Interviewer: The target is BtuD, the vitamin B12 import ATP-binding protein of Vibrio cholerae serotype O1.

Target sequence: MIRVNSLQVDSRLLPLSLQANAGEVWHVIGPNGCGKSTLLAALAGMIPFSGSVQVDGLDVSQASLSELARHRAYLAQNNKPSFQLHVFQYLALSVPANVALECSEVASEIDQISRLLNIDDKLHRSIHQLSGGEWQRVRLAGSCLQVSPVLNPSARLLIWDEPAAPLDIAQESLLYRLIERMAGQGLTVIMANHDLNRTLRHADQVLLLSRGVLYRAGSAKEVLTQEVLQSVFGTSIRRVELEGHPHLLFD

Starting binder: SALRAEFRRLAEAIFGDEPISEEVLEEFAEFFSEFRGEDFDLDEDDEFSAEEVFEFAEKLERFKERQDR

Co-folded model of the target and the binder:
């Protein structure tokens, strides 16, 4: 269980509270600059905050980085580092610090995850030779290693900041199948997302932020209404039913 | 510091013998810290942290052979 009580980050994010259960997929949505990345960084223990954040009773504000790494993985909205790094080196860095790299489970987990994300043929490439989508899949692979039930059985929380942004349609479909698998294994997933139709389809719970304030929270169906979205995004939005599923149409 | 020297050694193993600016070294140390769950201060002479970086560099070299084939 993830418990957040009156979380505040200076003037960038005003107090908010939530409780997320094991296996739930939460989407954080809102206009650019509304506080999504600030919320995720605070939940991950990467920036100071007021209030409290607990991951299965671990107080995020009191925990060391090594204690946090045993319970959660955090994928920031990323820039590629300026230095060169081969994919296999990135993946080795992603293996939990308390696990020996020479352990046979590491090799088998890297092989399995890299095949799942279609990067197994790229292990010897420099990250600077990768397309944006390829690099993102490498970053996602590293995150999966950090929360692997084989390598890190204590992991409970996955925090991903716009993981789909550099992915094409097929890669995005792969990402959502992966999220469903990890949530089905008992992980709580909290992710920032910009594609509202994906949120409407896939999120169990939604946090809609606006100007640093939690504007609305609830199920995707309750939050992603025409009225709410027009108030926050300021654009014409229609919600229709297609083949038994709600969809959003813009302008 | 001993820690700064070990991070430079690790960076050379990864990047080769190219000159590495202090800015790149600081970026690499910050990047490494995020993955290892440690907060490395390159200006401190922390023998324990320097030993950890050295040991990781050695393990990474051995790991490289398995990924090659």
């Amino acid at each position: 269980m993830i418990r957040v009580n009156s979380l505040q980050v200076d003037s960038r994010l005003l107090p908010l509270s939530l409780q997320a259960n094991a296996g739930e997929v939460w989407h954080v949505i809102g206009p650019n600059g509304c506080g999504k990345s600030t919320l995720l960084a605070a939940l991950a223990g990467m920036i100071p905050f007021s209030g409290s954040v607990q991951v299965d009773g671990l107080d995020v504000s009191q925990a060391s980085l090594s204690e946090l790494a045993r319970h959660r993985a955090y994928l920031a909205q990323n820039n590629k580092p300026s230095f060169q790094l081969h994919v296999f080196q990135y993946l080795a860095l992603s293996v939990p610090a308390n696990v020996a790299l020479e352990c046979s489970e590491v090799a088998s987990e890297i092989d399995q995850i890299s095949r799942l994300l279609n990067i197994d043929d790229k292990l010897h490439r420099s990250i600077h030779q990768l397309s944006g989508g390829e690099w993102q899949r490498v970053r996602l692979a590293g995150s999966c290693l950090q929360v692997s039930p084989v390598l890190n059985p204590s992991a409970r929380l996955l925090i991903w900041d716009e993981p789909a942004a550099p992915l094409d349609i097929a890669q995005e479909s792969l990402l959502y199948r992966l999220i469903e698998r990890m949530a089905g294994q008992g992980l709580t997933v909290i992710m920032a997302n910009h594609d509202l139709n994906r949120t409407l389809r896939h999120a169990d719970q939604v946090l809609l932020l606006s100007r640093g304030v939690l504007y609305r929270a609830g199920s995707a169906k309750e939050v992603l209404t025409q009225e709410v979205l027009q108030s926050v995004f300021g654009t014409s939005i229609r919600r229709v039913e297609l083949e038994g599923h709600p969809h959003l149409l813009f302008d | 510091s001993a820690l700064r020297a070990e991070f430079r050694r690790l960076a050379e193993a990864i990047f080769g013998d190219e000159p590495i600016s202090e800015e790149v070294l600081e970026e690499f140390a910050e990047f490494f810290s995020e993955f290892r769950g440690e907060d490395f201060d390159l200006d401190e002479d922390d023998e324990f942290s320097a030993e950890e970086v050295f040991e990781f560099a050695e393990k990474l070299e051995r790991f490289k052979e398995r990924q090659d084939r």

Designer: All structures and binding effects here are predictions; none of these binders has been made or assayed.

Interviewer: The first mutant puts F28W, F56V and K64I into the binder. What happens?

Designer: The starting binder, our reference for now, has no reliable placement on the target, so the old contacts are unknown. The predicted effect is negative. The mutant's placement is also uncertain, leaving no contacts to explain why.

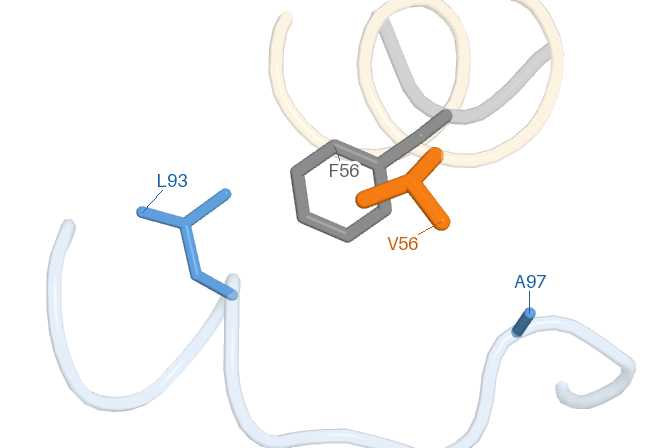
F56V near target L93 and A97, with the old binder overlaid on the new pose, the old side chain gray, the new one orange and target residues blue. Throughout, dashed lines are the polar contacts of just the one model drawn; a bond that most other predictions lack is treated as absent in the text.

Interviewer: What about R36Y in helix 2, with K59H and F63W in helix 3?

Designer: Predicted affinity falls. Again no dependable binding arrangement emerges, and the reference stays.

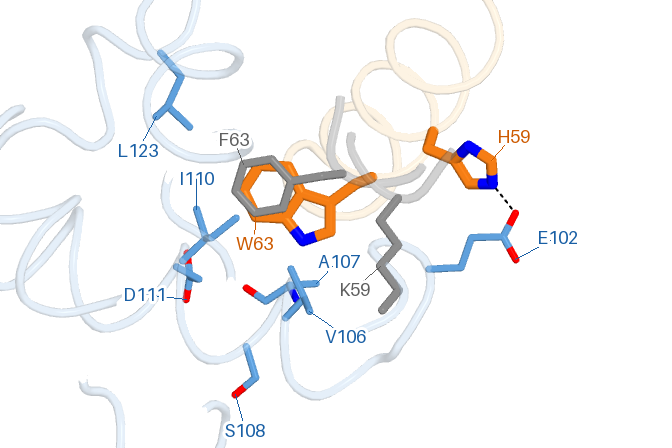
F63W and K59H near target E102, V106, A107 and I110, with the old binder overlaid on the new pose.

Interviewer: And V24F in helix 2 with R66H in helix 3?

Designer: The pair is predicted to be harmful, and the modelled complex is too uncertain to suggest a cause.

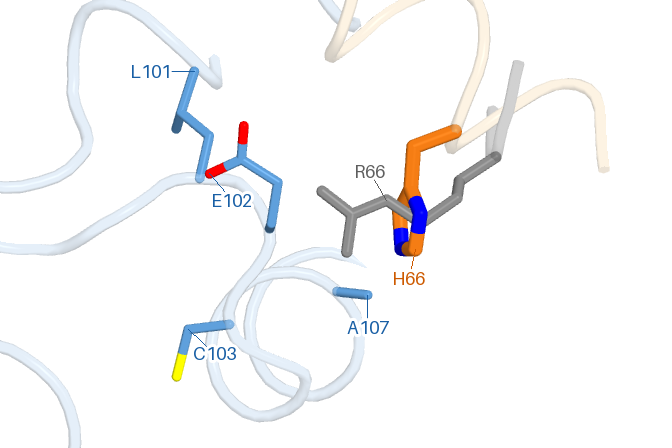
R66H with target L101, E102, C103 and A107.

Interviewer: How do V24L and R36M fare alongside E38I in the loop?

Designer: They are predicted to impair binding. This mutant has no settled position either, so the starting binder remains the reference.

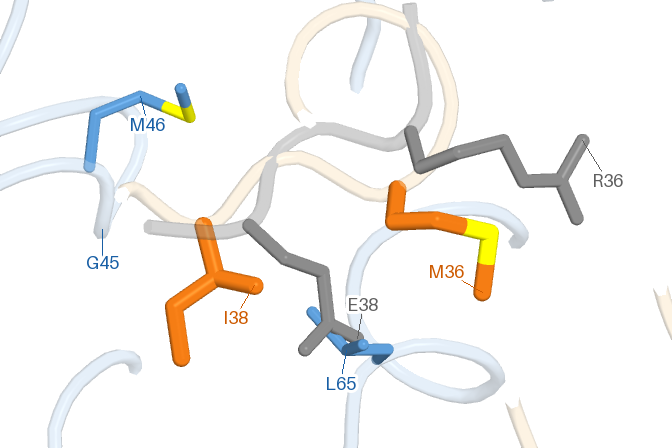
R36M and E38I near target G45, M46 and L65, with the old binder overlaid on the new pose.

Interviewer: Next are I14V, F35L and F48E, one in each helix.

Designer: Predicted affinity rises sharply, and this mutant becomes the reference. It now has a defined placement: binder L35 rests against target Y90 and L93, and its backbone hydrogen-bonds to target Q146. Binder V14 grazes target Q84, L85 and Q89, while binder E48 makes no lasting contact. Leucine may fit that hydrophobic patch better than a bulky ring, but the credit belongs to the whole set.

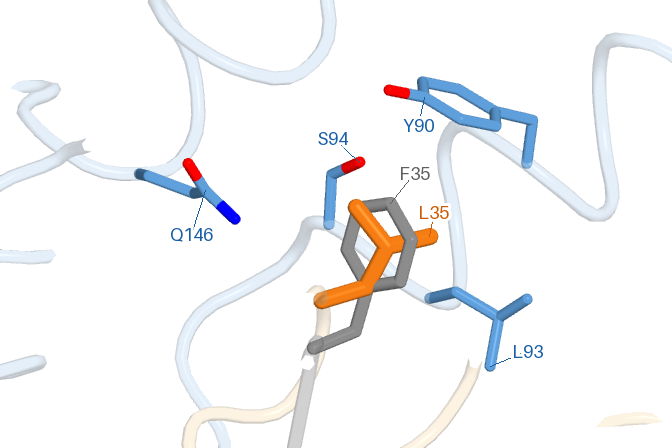
F35L with target Y90, L93, S94 and Q146.

Interviewer: What does F56M do on its own?

Designer: In helix 3, binder F56 lies against target L93 and L101. The substitution is predicted to be helpful and is carried forward. M56 keeps only the L93 contact. Hydrogen bonds appear from the backbones of binder V14 and G37 to target Q89 and R72, respectively, and from binder E34 to target N78, though binder F31 and R36 give up some contacts. Flexible methionine may let the binder settle differently.

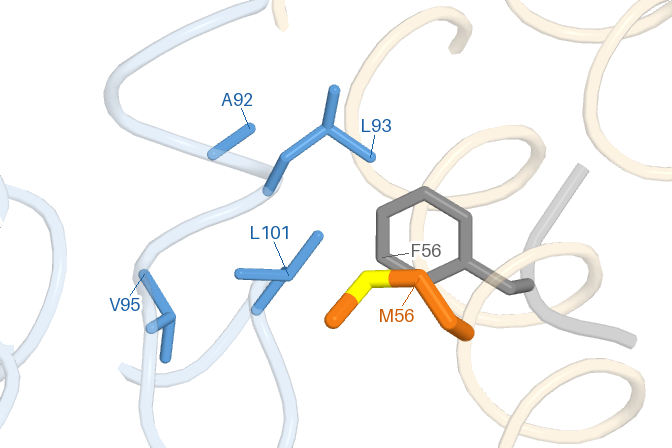
F56M with target A92, L93, V95 and L101.

Interviewer: Then F31V, F32S and R62M?

Designer: Binder F31 sits against target P81, F83, L85 and Y90, its neighbour F32 touches target L93, and binder R62 forms a salt bridge with target E102. The predicted effect is strongly negative. V31 reaches only P81 and F83, while S32 and M62 lose steady contact, and binder M56 comes away from target L93. The smaller helix 2 side chains probably leave hydrophobic surface uncovered, though no substitution is isolated.

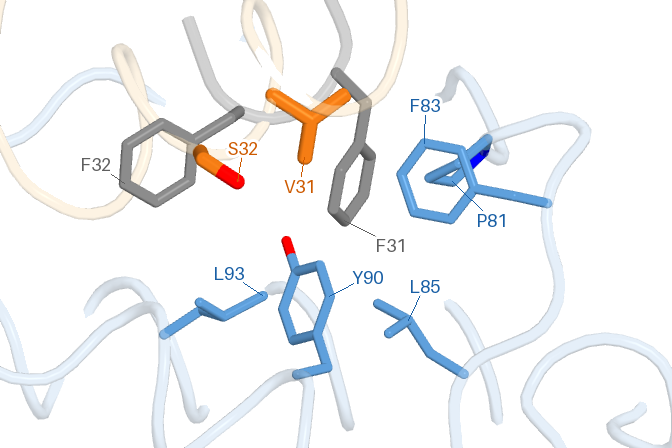
F31V and F32S with target P81, F83, L85, Y90 and L93.

Interviewer: What about L35V, R62V and F63P?

Designer: Binder L35 and R62 have the contacts already described, and F63 leans on target F88, A92 and L101. The combination is predicted to be harmless but brings no gain, so the reference stays. V35 retains leucine's contacts and adds target S94, while V62 and P63 disengage. This suggests that the salt bridge and this end of helix 3 contribute little.

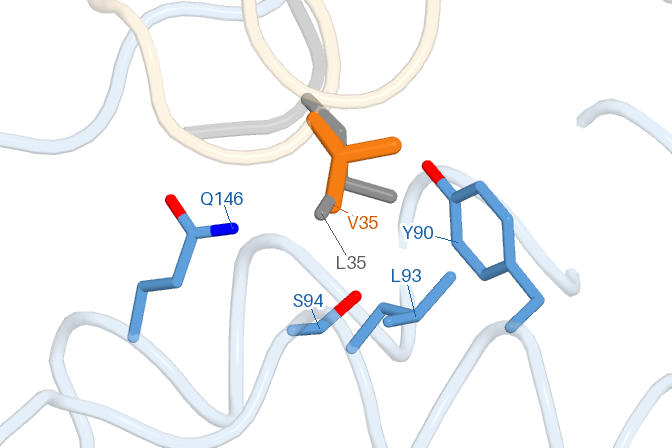
L35V with target Y90, L93, S94 and Q146.

Interviewer: How about F31W, E38I and E48R?

Designer: Binder F31 covers the patch around target F83, E38 lies along target L65, S66 and A69, and E48 hydrogen-bonds to target S66. Predicted affinity falls steeply. W31 keeps its patch and adds target L93, but I38 holds only L65 and R48 merely brushes S66. Tryptophan may crowd the site, or replacing the glutamates may be costly; this mutant cannot separate those explanations.

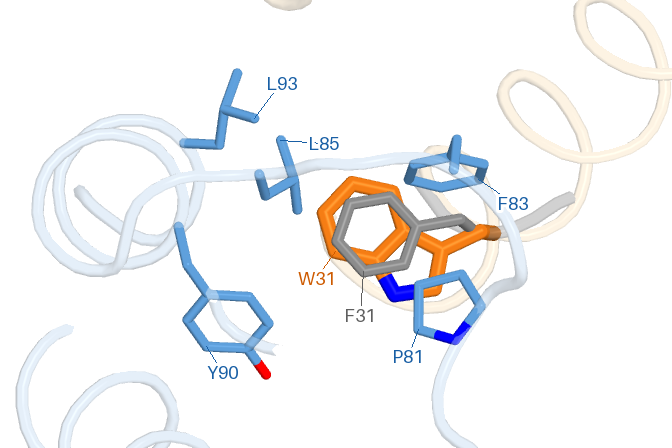
F31W with target P81, F83, L85, Y90 and L93.

Interviewer: And F63H alone, replacing the ring that meets target F88, A92 and L101?

Designer: Predicted binding is essentially unchanged, and the reference keeps F63. Histidine makes no persistent contact. As with proline, losing this packing appears to cost little.

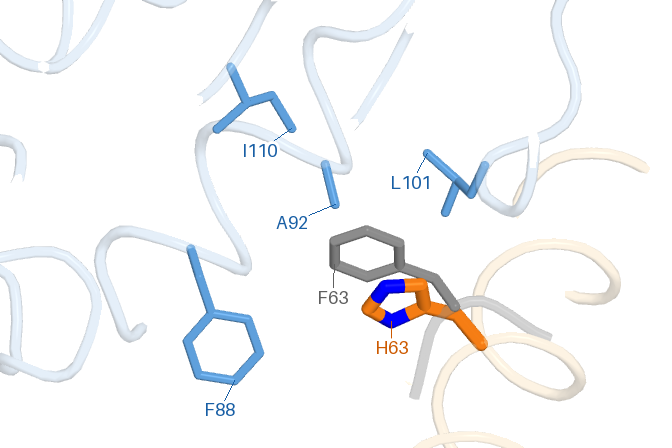
F63H with target F88, A92, L101 and I110.

Interviewer: What follows from F54L and K59L in helix 3?

Designer: Binder F54 has no regular target partner, whereas K59 hydrogen-bonds to the backbone of target A97 and V99 and touches target L101. The pair is predicted to improve binding and joins the reference. L54 stays off the interface, and L59 meets target V95. Binder M56 gains target A92, and binder R62 and F63 reach target C103, although binder E27 and E34 lose some contacts. Added hydrophobic packing may outweigh the lost hydrogen bonds, but either substitution could be responsible.

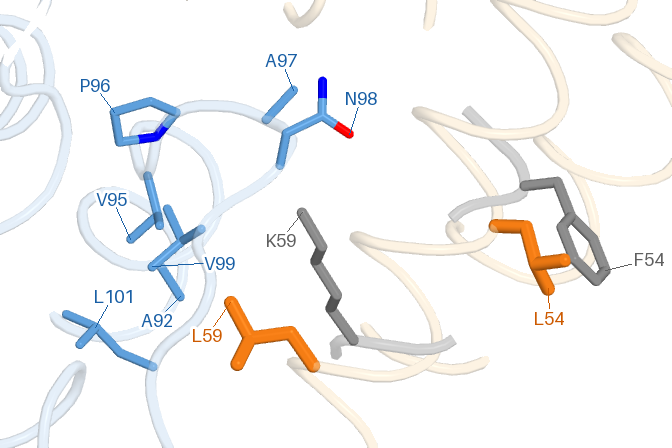
K59L and F54L with target A92, V95, A97, V99 and L101.

Interviewer: Now E27N with L60D?

Designer: Binder E27 hydrogen-bonds to the side chain and backbone of target S82 and rests on target F83. Binder L60 only skims target A92 and L93. This mutant is predicted to be very harmful. N27 retains just a light touch on F83, D60 has no stable contact, and binder M56 loses target A92. The missing hydrogen bonds could matter, or aspartate could disturb helix 3.

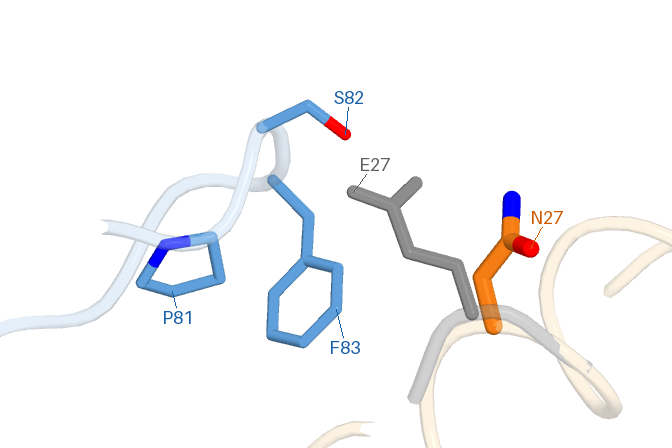
E27N with target P81, S82 and F83.

Interviewer: What about A13L and R36H?

Designer: Binder A13, in helix 1, does not engage the target, while R36 hydrogen-bonds to the backbone of target L93 and V95. The predicted effect is about neutral, so neither is adopted. L13 also finds no partner. H36 keeps the bond to L93 and lies against target S94, and binder E52 gains a hydrogen bond to target S66. Histidine may partly replace arginine as a donor.

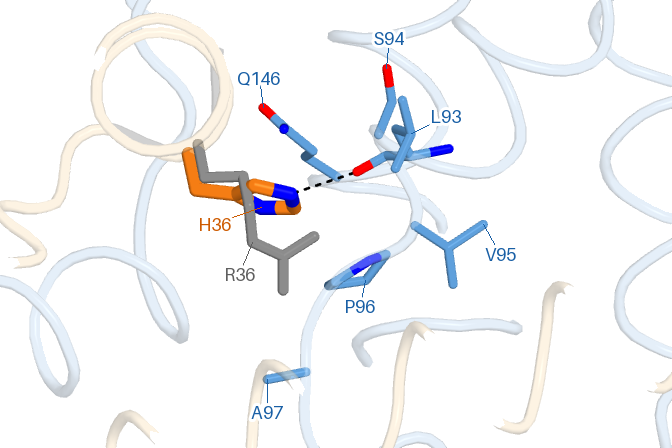
R36H with target L93, S94, V95 and Q146.

Interviewer: And R36F, replacing that same hydrogen-bonding arginine?

Designer: It is predicted to impair binding severely. F36 touches target S94 and its backbone bonds to target R72, but the bonds to target L93 and V95 vanish, and binder M56 and R62 lose their packing. Unlike arginine and histidine, phenylalanine has no side-chain donor, which likely explains the difference.

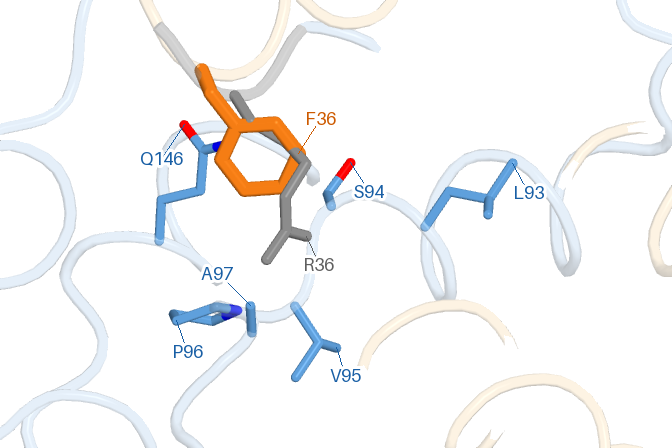
R36F with target L93, S94, V95 and Q146.

Interviewer: What does G37D do in the adjoining loop?

Designer: Binder G37 hydrogen-bonds through its backbone to target R72. Predicted affinity falls a long way, and the binder can no longer be placed reliably. An acid near arginine looks attractive, but the loop may need glycine's small size or unusual backbone angles.

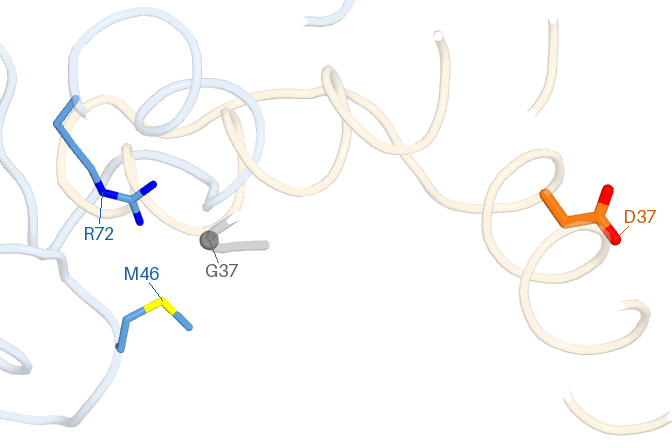
G37D near target M46 and R72, with the mutant overlaid on the earlier design's pose.

Interviewer: What about E27N by itself, at the contact with target S82 and F83?

Designer: It is predicted to be harmless, with no gain, and the reference stands. N27 again loses the S82 bonds and only grazes F83, so those bonds seem dispensable. That points to L60D, alone or in combination, as the source of the earlier drop, perhaps because it puts a charge in hydrophobic surroundings.

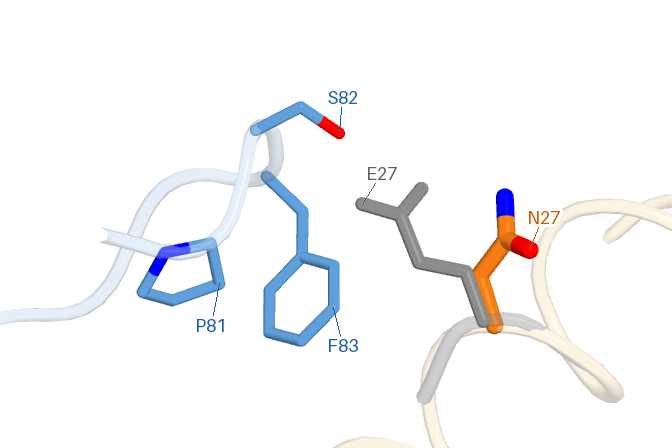
E27N with target P81, S82 and F83.

Interviewer: Which design comes out best overall?

Designer: The reference carrying I14V, F35L, F48E, F54L, F56M and K59L. Its predicted binding is far better than the start's, and its interface is modelled with confidence.

Its sequence is: SALRAEFRRLAEAVFGDEPISEEVLEEFAEFFSELRGEDFDLDEDDEESAEEVLEMAELLERFKERQDR

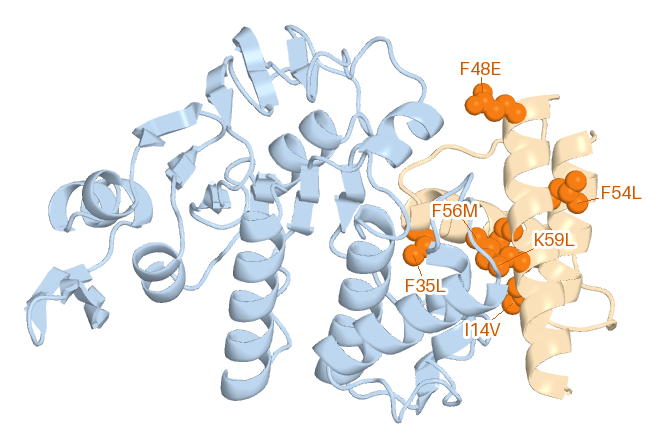
The whole final complex, with the target pale blue, the binder pale orange and side chains that differ from the start as orange spheres.

Interviewer: So what does this target want from a binder?

Designer: The predictions favor hydrophobic coverage of target F83, L85, Y90, A92, L93 and V95. Binder helix 2 supplies phenylalanines at 28, 31 and 32 and a compact aliphatic residue at 35, leucine or valine. Helix 3 adds methionine at 56, preferred to phenylalanine, and leucine at 59. Beside that patch, the predictions favor a hydrogen-bond donor at binder position 36 for the target's backbone, and glycine at 37 next to target R72. Binder positions 27, 62 and 63 look tolerant despite their contacts.

The predictions argue against phenylalanine at 36 and aspartate at 37 or, probably, 60. With less certainty, since the substitutions come in groups, they also discourage shrinking binder F31 and F32, or enlarging F31 while replacing the glutamates near target S66.